Target, an RNA methyltransferase from Bacteroidota: MAYNENTVQRIRGFLQHTGMDFYEKEMFRGICFMVDDKMCCAAHIDKASGANYLLCRIGDEAYAGALEKDYVIPMEFTGKSMKGYVYVIEDGFRSAKDLAYWLQLCVDFNPFAKRSKRK

Starting binder, a nanobody: QVQLVESGGGLVQAGDSLRLSCAASGRGFDQLILGWFRQAPGKERERVASIEPIDDSTDYADSVKGRFTISRDNAKRTLYLQMNTLKPEDTAVYYCAAEELFEELYWGQGTQVTVSS

Predicted starting complex, target first:
């Protein structure tokens, strides 16, 4: 399974409660939550460890500070860290308060996020 | 962009094997997560298998583990799905897909696989 179903339900509940328009997109690496047609956050199970991750797009300004926390790791793709994207391990989003903290960072950054593709 | 064209679908009996192919054109074949989704009648599309760029690590849906094998040939720019020990519940349209980081999926047209009992 590429994602934890409970994590998906918790993210969905948060976004629904904000009244924000969003949709869910199943990807190979998990479930991506799209806001304004841009990736906001995602649920992902790390294949190597089986660990349950929350993927957060928080942008460049929050990135370095987030990485100082023990339960935050950089998101890597093709051997390169993707600046502005972090994984939070489960200890870092276990409580409702901790999850809301990370999800609010994602929501706050989203208006400034660039779309991955334009027509 | 990336264009994907599936082939190899068909009608088979339970227990048979099929091999699906996906020919890719455009850029980034070896830089994208590649894989297969399937959609059975009246059901949502579901992930079947994927292969990572660079290290070629693979992942499978629980329902196909041990029966299906994903692989790729970078020289031919072709993705494969070897489907062994097919079951009626494997009946679906199979879509090749390429994922560009968590934001974009590029899709093929789909190829029908029908497994009769």
């Amino acid at each position: 399974m590429a994602y934890n179903e409970n994590t998906v339900q918790r993210i969905r509940g948060f976004l629904q409660h904000t009244g924000m328009d969003f949709y869910e997109k199943e990807m190979f690496r998990g479930i991506c939550f799209m806001v304004d047609d841009k990736m906001c956050c995602a649920a992902h199970i790390d294949k190597a460890s089986g660990a349950n991750y929350l993927l957060c797009r928080i942008g460049d300004e929050a990135y370095a500070g987030a990485l100082e926390k023990d339960y935050v790791i950089p998101m890597e793709f093709t051997g390169k860290s993707m600046k502005g994207y972090v994984y939070v391990i489960e200890d870092g989003f276990r409580s409702a308060k901790d999850l809301a903290y990370w999800l609010q960072l994602c929501v706050d950054f989203n208006p400034f996020a660039k779309r991955s593709k334009r027509k | 962009q990336v264009q994907l064209v599936e082939s190899g679908g068909g009608l088979v009996q339970a227990g048979d094997s099929l091999r699906l192919s996906c020919a890719a054109s455009g850029r980034g074949f070896d830089q994208l997560i590649l894989g297969w989704f399937r959609q059975a009648p009246g059901k949502e599309r579901e992930r079947v298998a994927s292969i990572e760029p660079i290290d070629d690590s693979t992942d499978y849906a629980d329902s196909v583990k041990g029966r299906f094998t994903i692989s790729r040939d970078n020289a031919k720019r072709t993705l494969y799905l070897q489907m062994n020990t097919l079951k009626p519940e494997d009946t679906a349209v199979y879509y090749c897909a390429a994922e560009e980081l968590f934001e974009e999926l590029y899709w093929g047209q789909g190829t029908q696989v029908t497994v009769s009992s």

The site centres on target M27, F28 and R29, with M75, F77, T78 and K47 in neighbouring loops. Binder I33, F37, R47, S50, A97, E99 and L105 surround target F28, while binder F102 lies against a strand surface that includes target A42, H44 and L55. Nanobody numbering is sequential. All structures and outcomes here are computed, not measured.

Trial 1 is S to R at position 50, in CDR2. Our model suggests that it severely hinders recognition of the target. The serine rests against target F28, and with arginine no reliable binding mode emerges. A long, charged side chain probably fits poorly beside that ring.

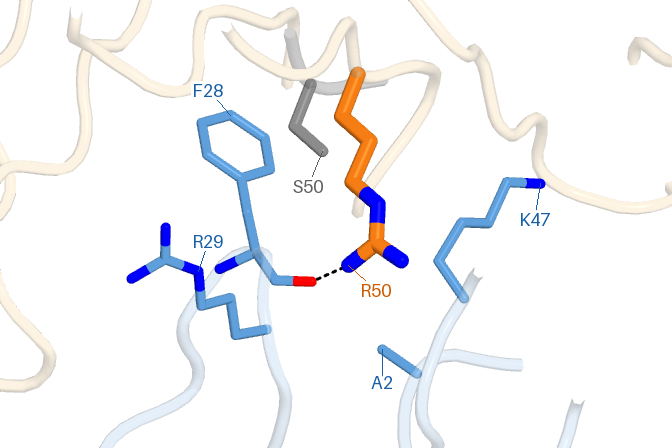
S to R at position 50 with target A2, F28, R29 and K47; close-ups show the old side chain in gray, the new in orange and target residues in blue. Here and below, any dashes link polar atoms that lie close in one sampled model; the text goes by what most predictions agree on, which may be fewer bonds.

Trial 2 is G to L at position 35, in CDR1. Predicted affinity falls steeply from the incumbent, still the starting design. The glycine only grazes target F28, and the leucine variant cannot be placed with confidence. The empty space above glycine may be what accommodates the ring.

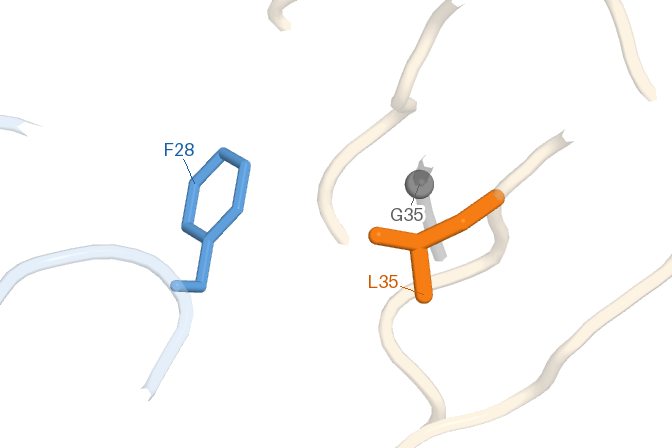
G to L at position 35, with target F28.

Trial 3 is E to L at position 99, in CDR3. The thing to know is that it greatly weakens the predicted interaction. The glutamate lies against target M27 and F28 and hydrogen-bonds to the F28 backbone. Leucine's side chain cannot make that bond, which may explain why no dependable pose is found.

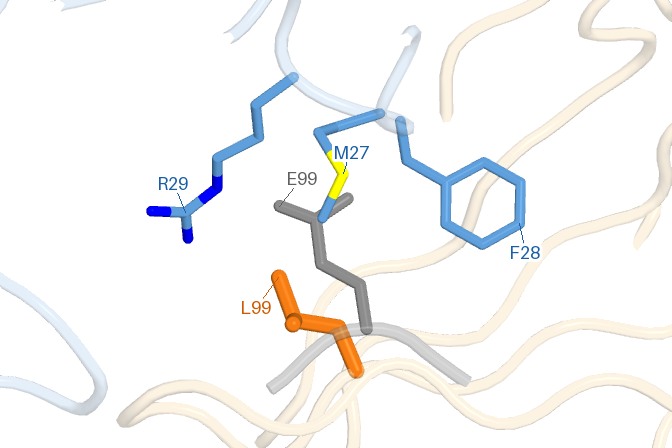
E to L at position 99, laid onto the earlier design's pose, with target M27, F28 and R29.

Trial 4 is T to M at position 58, in CDR2. Our model suggests that recognition is essentially unaffected. Both residues hydrogen-bond to target K47 through their own backbone, so the side chain seems to matter little. The starting design remains the incumbent.

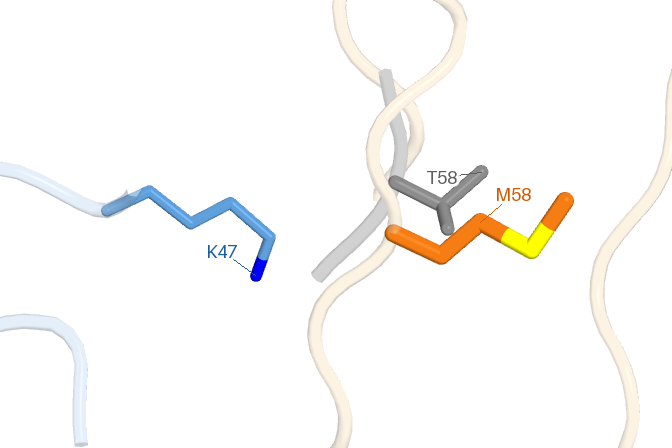
T to M at position 58, with target K47.

Trial 5 is T to Y at position 58. Predicted affinity stays level with the incumbent. The backbone bond to target K47 survives an aromatic side chain too. Elsewhere, binder E103 loses a hydrogen bond to target S116 and binder R27 approaches the like-charged target R118, at no evident net cost.

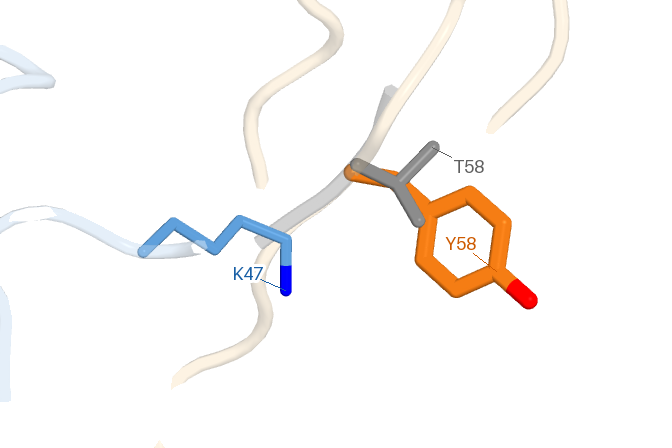
T to Y at position 58, with target K47.

Trial 6 is I to G at position 54, in CDR2. It leaves the predicted interaction much as it was. Isoleucine's contact with target T78 disappears, and binder E103 loses its packing on target M39 and its salt bridge to target R57. These contacts appear dispensable.

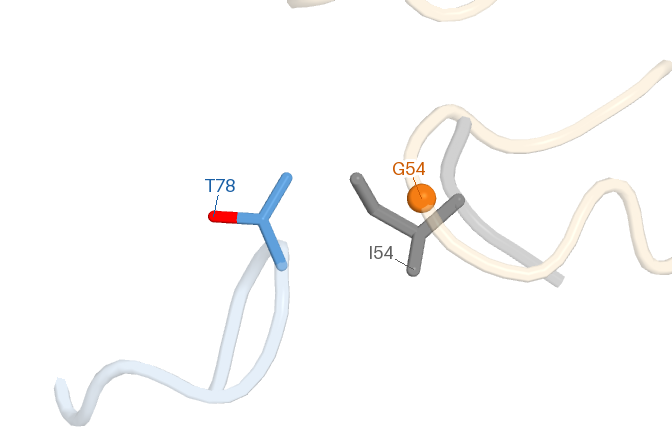
I to G at position 54, with target T78.

Trial 7 is E to T at position 104, in CDR3. Our model suggests that it enhances recognition, and the variant becomes the incumbent. Both residues merely brush target K25, M27 and S116, and threonine gives up a faint contact with target K117. Binder D59 gains a salt bridge to target K47 and binder L101 reaches target M82, though binder P53 slips off target F77. The benefit may be indirect, with a shorter side chain letting the binder settle differently.

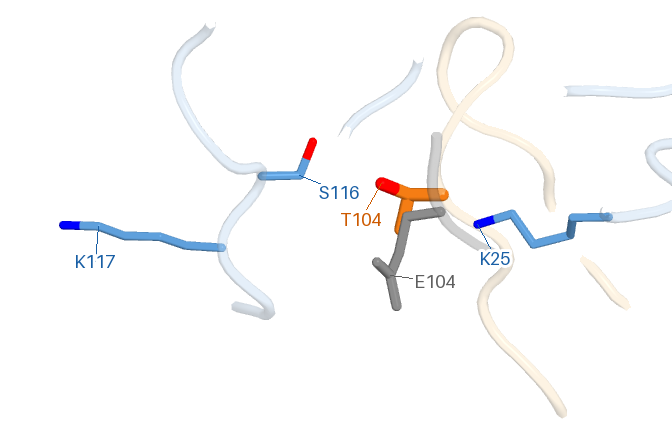
E to T at position 104, with target K25, S116 and K117.

Trial 8 is S to K at position 50. Predicted affinity declines from the new incumbent. Lysine keeps serine's contact with target F28, so lost packing is not the explanation. As with arginine, length and positive charge probably suit this spot poorly, especially with target R29 nearby.

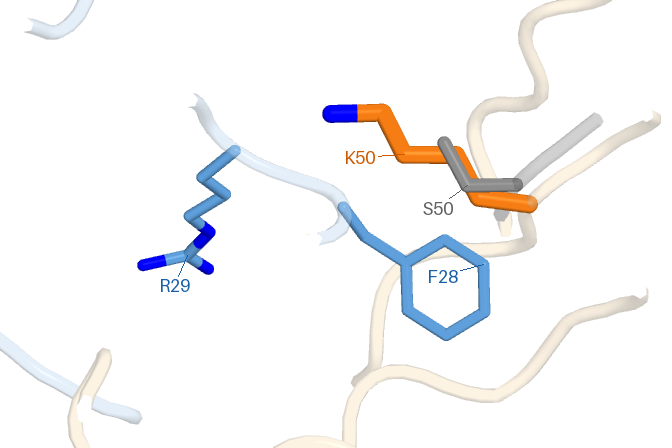
S to K at position 50, with target F28 and R29.

Trial 9 is L to P at position 101, in CDR3. The thing to know is that it strengthens the predicted interaction, so it joins T104 in the incumbent. Where leucine packs only against target M82, proline also meets R29, M75 and F77. Binder F37 gains contact with target M27 and binder R47 with target E26, while binder E99 and E103 lose hydrogen bonds to target R29 and K25, respectively. The compact, rigid ring plausibly holds the loop in a shape that suits this largely nonpolar patch.

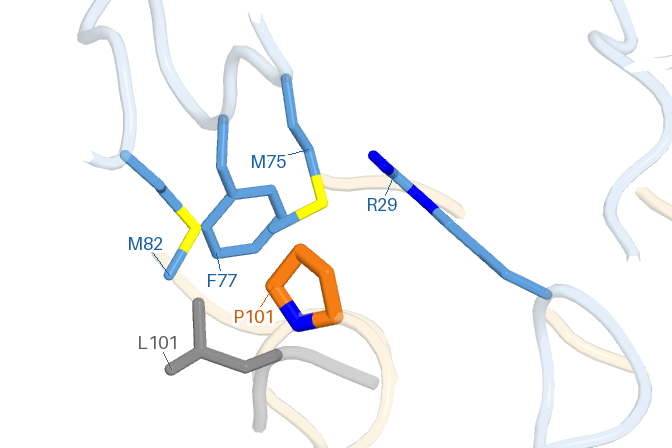
L to P at position 101, with target R29, M75, F77 and M82.

Trial 10 is I to A at position 33, in CDR1. Our model suggests that it badly hinders recognition. Isoleucine spans target F28, R29 and F77, whereas alanine hardly reaches the first two. Binder F102 also loses target M27, G30 and C32. The branched hydrophobic side chain seems to fill a central gap that a methyl group cannot.

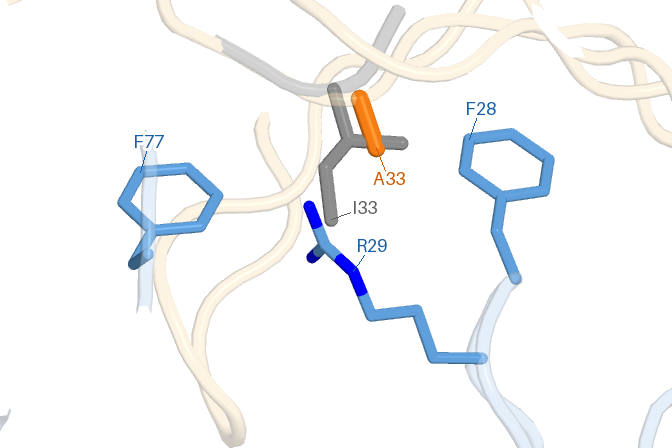
I to A at position 33, with target F28, R29 and F77.

Trial 11 is F to M at position 102, in CDR3. Predicted affinity drops below the incumbent's. Methionine retains contact with target M27, R29, A42 and L55 but lets go of G30, C32 and H44. Hydrophobicity alone appears insufficient, since the broad ring covers more of this surface than a slender chain does.

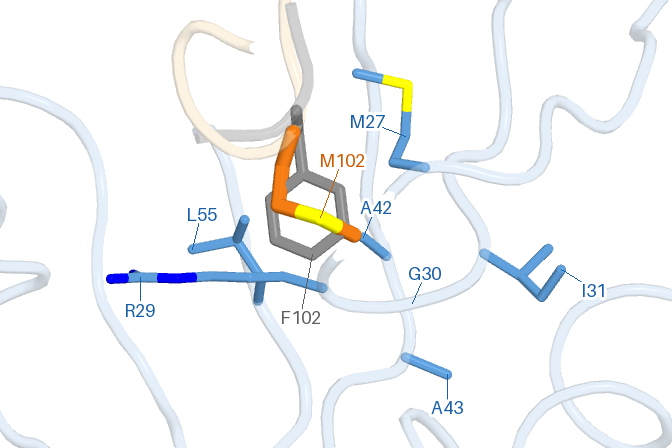
F to M at position 102, with target M27, R29, G30, I31, A42, A43 and L55.

Trial 12 is P to L at position 53, in CDR2. It sharply weakens the predicted interaction. Proline sits against target F77 and T78, but leucine holds no lasting contact. Binder I33 also loses target F77, and binder P101 loses target M75. Proline probably shapes CDR2 to meet this target loop.

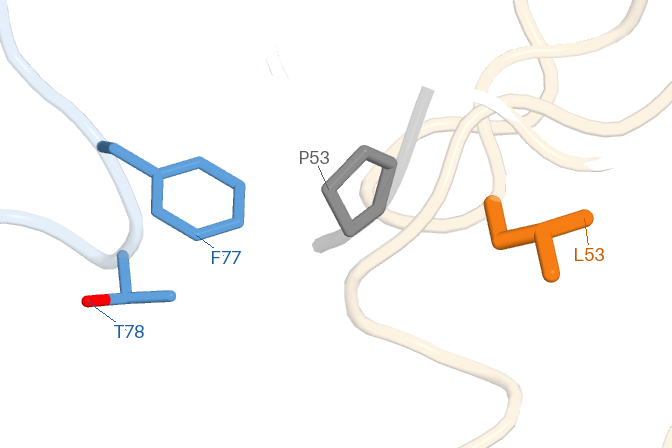
P to L at position 53, with target F77 and T78.

Trial 13 is S to Y at position 57, in CDR2. Our model suggests no real effect on recognition, and the incumbent stays. Tyrosine turns a glancing contact with target K47 into proper packing, but the backbone bond from binder T58 to that lysine is lost. The two changes may cancel, or both may be minor.

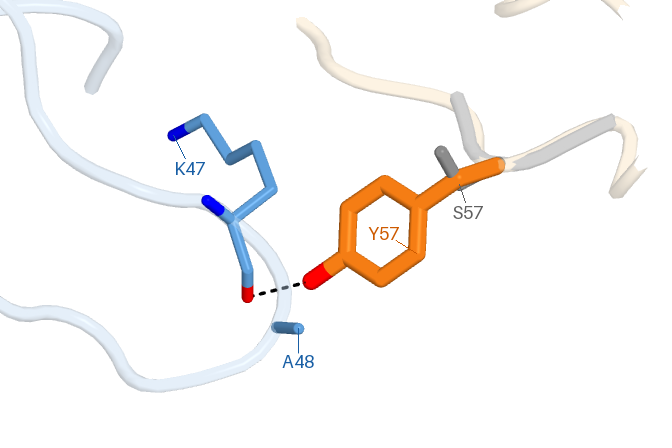
S to Y at position 57, with target K47 and A48.

Trial 14 is L to T at position 32, in CDR1. Predicted affinity shows no clear departure from the incumbent. Either side chain only skims target F77, so a smaller, more polar residue has little contact to lose.

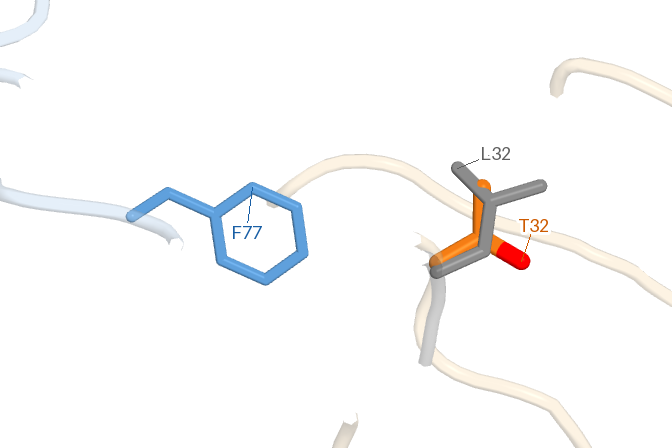
L to T at position 32, with target F77.

Trial 15 is G to T at position 35. The thing to know is that it greatly weakens the predicted interaction. Glycine's light touch on target F28 is gone and the binder shifts, with binder F37 losing target M27 and F28, and binder I33 losing target R29. Since polar threonine and nonpolar leucine both fare badly, added bulk is the likely problem.

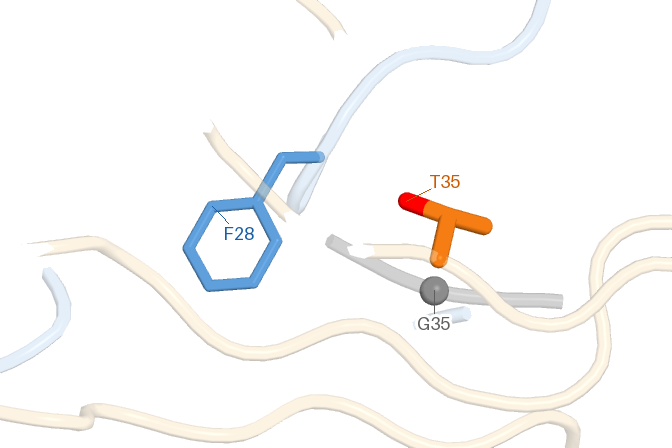
G to T at position 35, with target F28.

Trial 16 is T to Q at position 104. Our model suggests that it hinders recognition. Threonine brushes target M27 and R118, and glutamine makes equally faint contacts with M27, S116, K117 and K119. Binder P101 loses target M75, and binder F102 loses target M27. Threonine outperforms both glutamate and neutral glutamine, which points to side-chain length or branching more than charge.

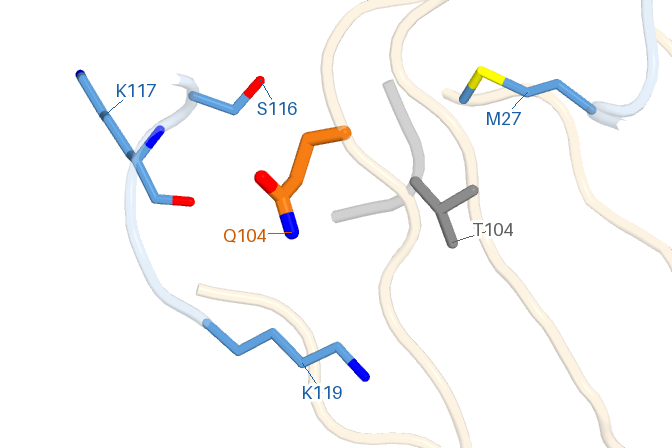
T to Q at position 104, with target M27, S116, K117 and K119.

Trial 17 is E to D at position 52, in CDR2. Predicted affinity falls far below the incumbent's. The salt bridge to target R29 persists, yet binder P101 loses target M75, binder F102 loses target M27, and binder E103 loses its hydrogen bond to target S116. Keeping the bridge with a shorter side chain may pull the binder out of register, though the contacts do not fully explain so large a drop.

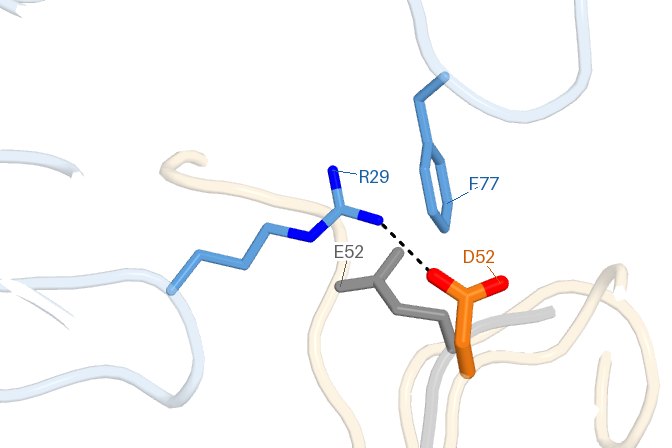
E to D at position 52, with target R29 and F77.

Trial 18 is S to D at position 57. It leaves the predicted interaction about the same and is not kept. Aspartate forms a salt bridge with target K47, which serine scarcely touches, while binder E103 loses its bond to target S116. As with tyrosine, closer contact with this lysine brings no net gain.

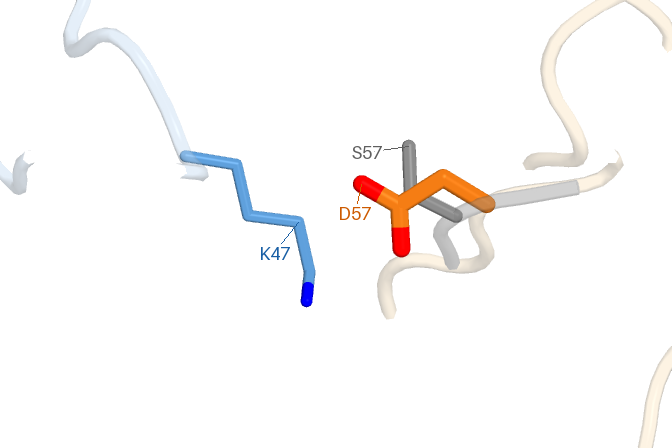
S to D at position 57, with target K47.

Trial 19 is P to R at position 53. Our model suggests that it severely hinders recognition. Arginine keeps none of proline's packing against target F77 and T78, and binder P101 again loses target M75. With charged and hydrophobic replacements both faring badly, proline's shape and backbone constraint look like the important features.

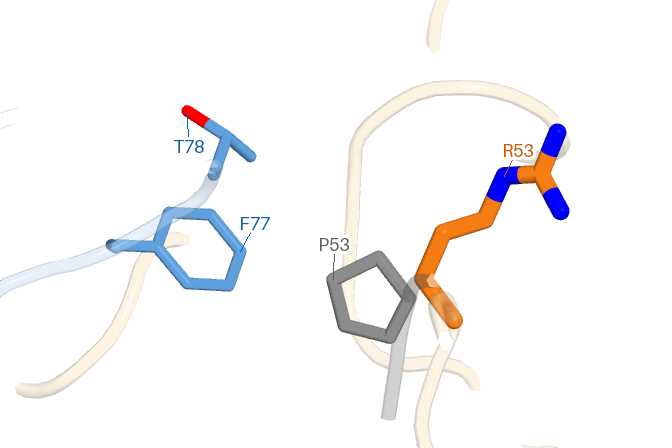
P to R at position 53, with target F77 and T78.

The best design overall carries E to T at position 104 and L to P at position 101. It has a confidently modelled interface and is predicted to bind far better than the start.

Final binder: QVQLVESGGGLVQAGDSLRLSCAASGRGFDQLILGWFRQAPGKERERVASIEPIDDSTDYADSVKGRFTISRDNAKRTLYLQMNTLKPEDTAVYYCAAEEPFETLYWGQGTQVTVSS

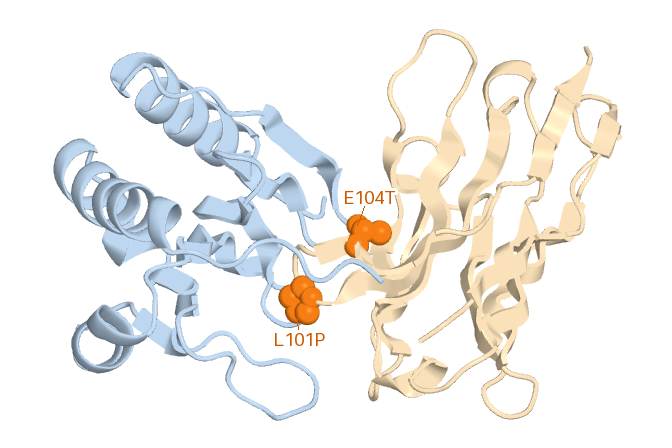
The final complex, with the target in pale blue, the binder in pale orange and the side chains that differ from the start as orange spheres.

The predictions favor a binder that fits closely around target F28 and R29. That means branched hydrophobic bulk at binder position 33, glycine at 35, small serine at 50, and a glutamate at 99 that hydrogen-bonds to the target backbone. Position 52 needs glutamate's full reach to target R29. Prolines at 53 and 101 suit the target loop bearing F77, an aromatic ring at 102 covers the strand surface, and short threonine is preferred at 104. Binder F37 and R47 also contact target E26 and F28, but are untested.

Binder positions 32, 54, 57 and 58 tolerate the substitutions tried, and extra contact with target K47 from position 57 earns nothing. The predictions disfavor bulk at 35, long positive side chains at 50, longer polar ones at 104, trimming 33 or 52, and giving up the proline at 53, the glutamate at 99 or the ring at 102.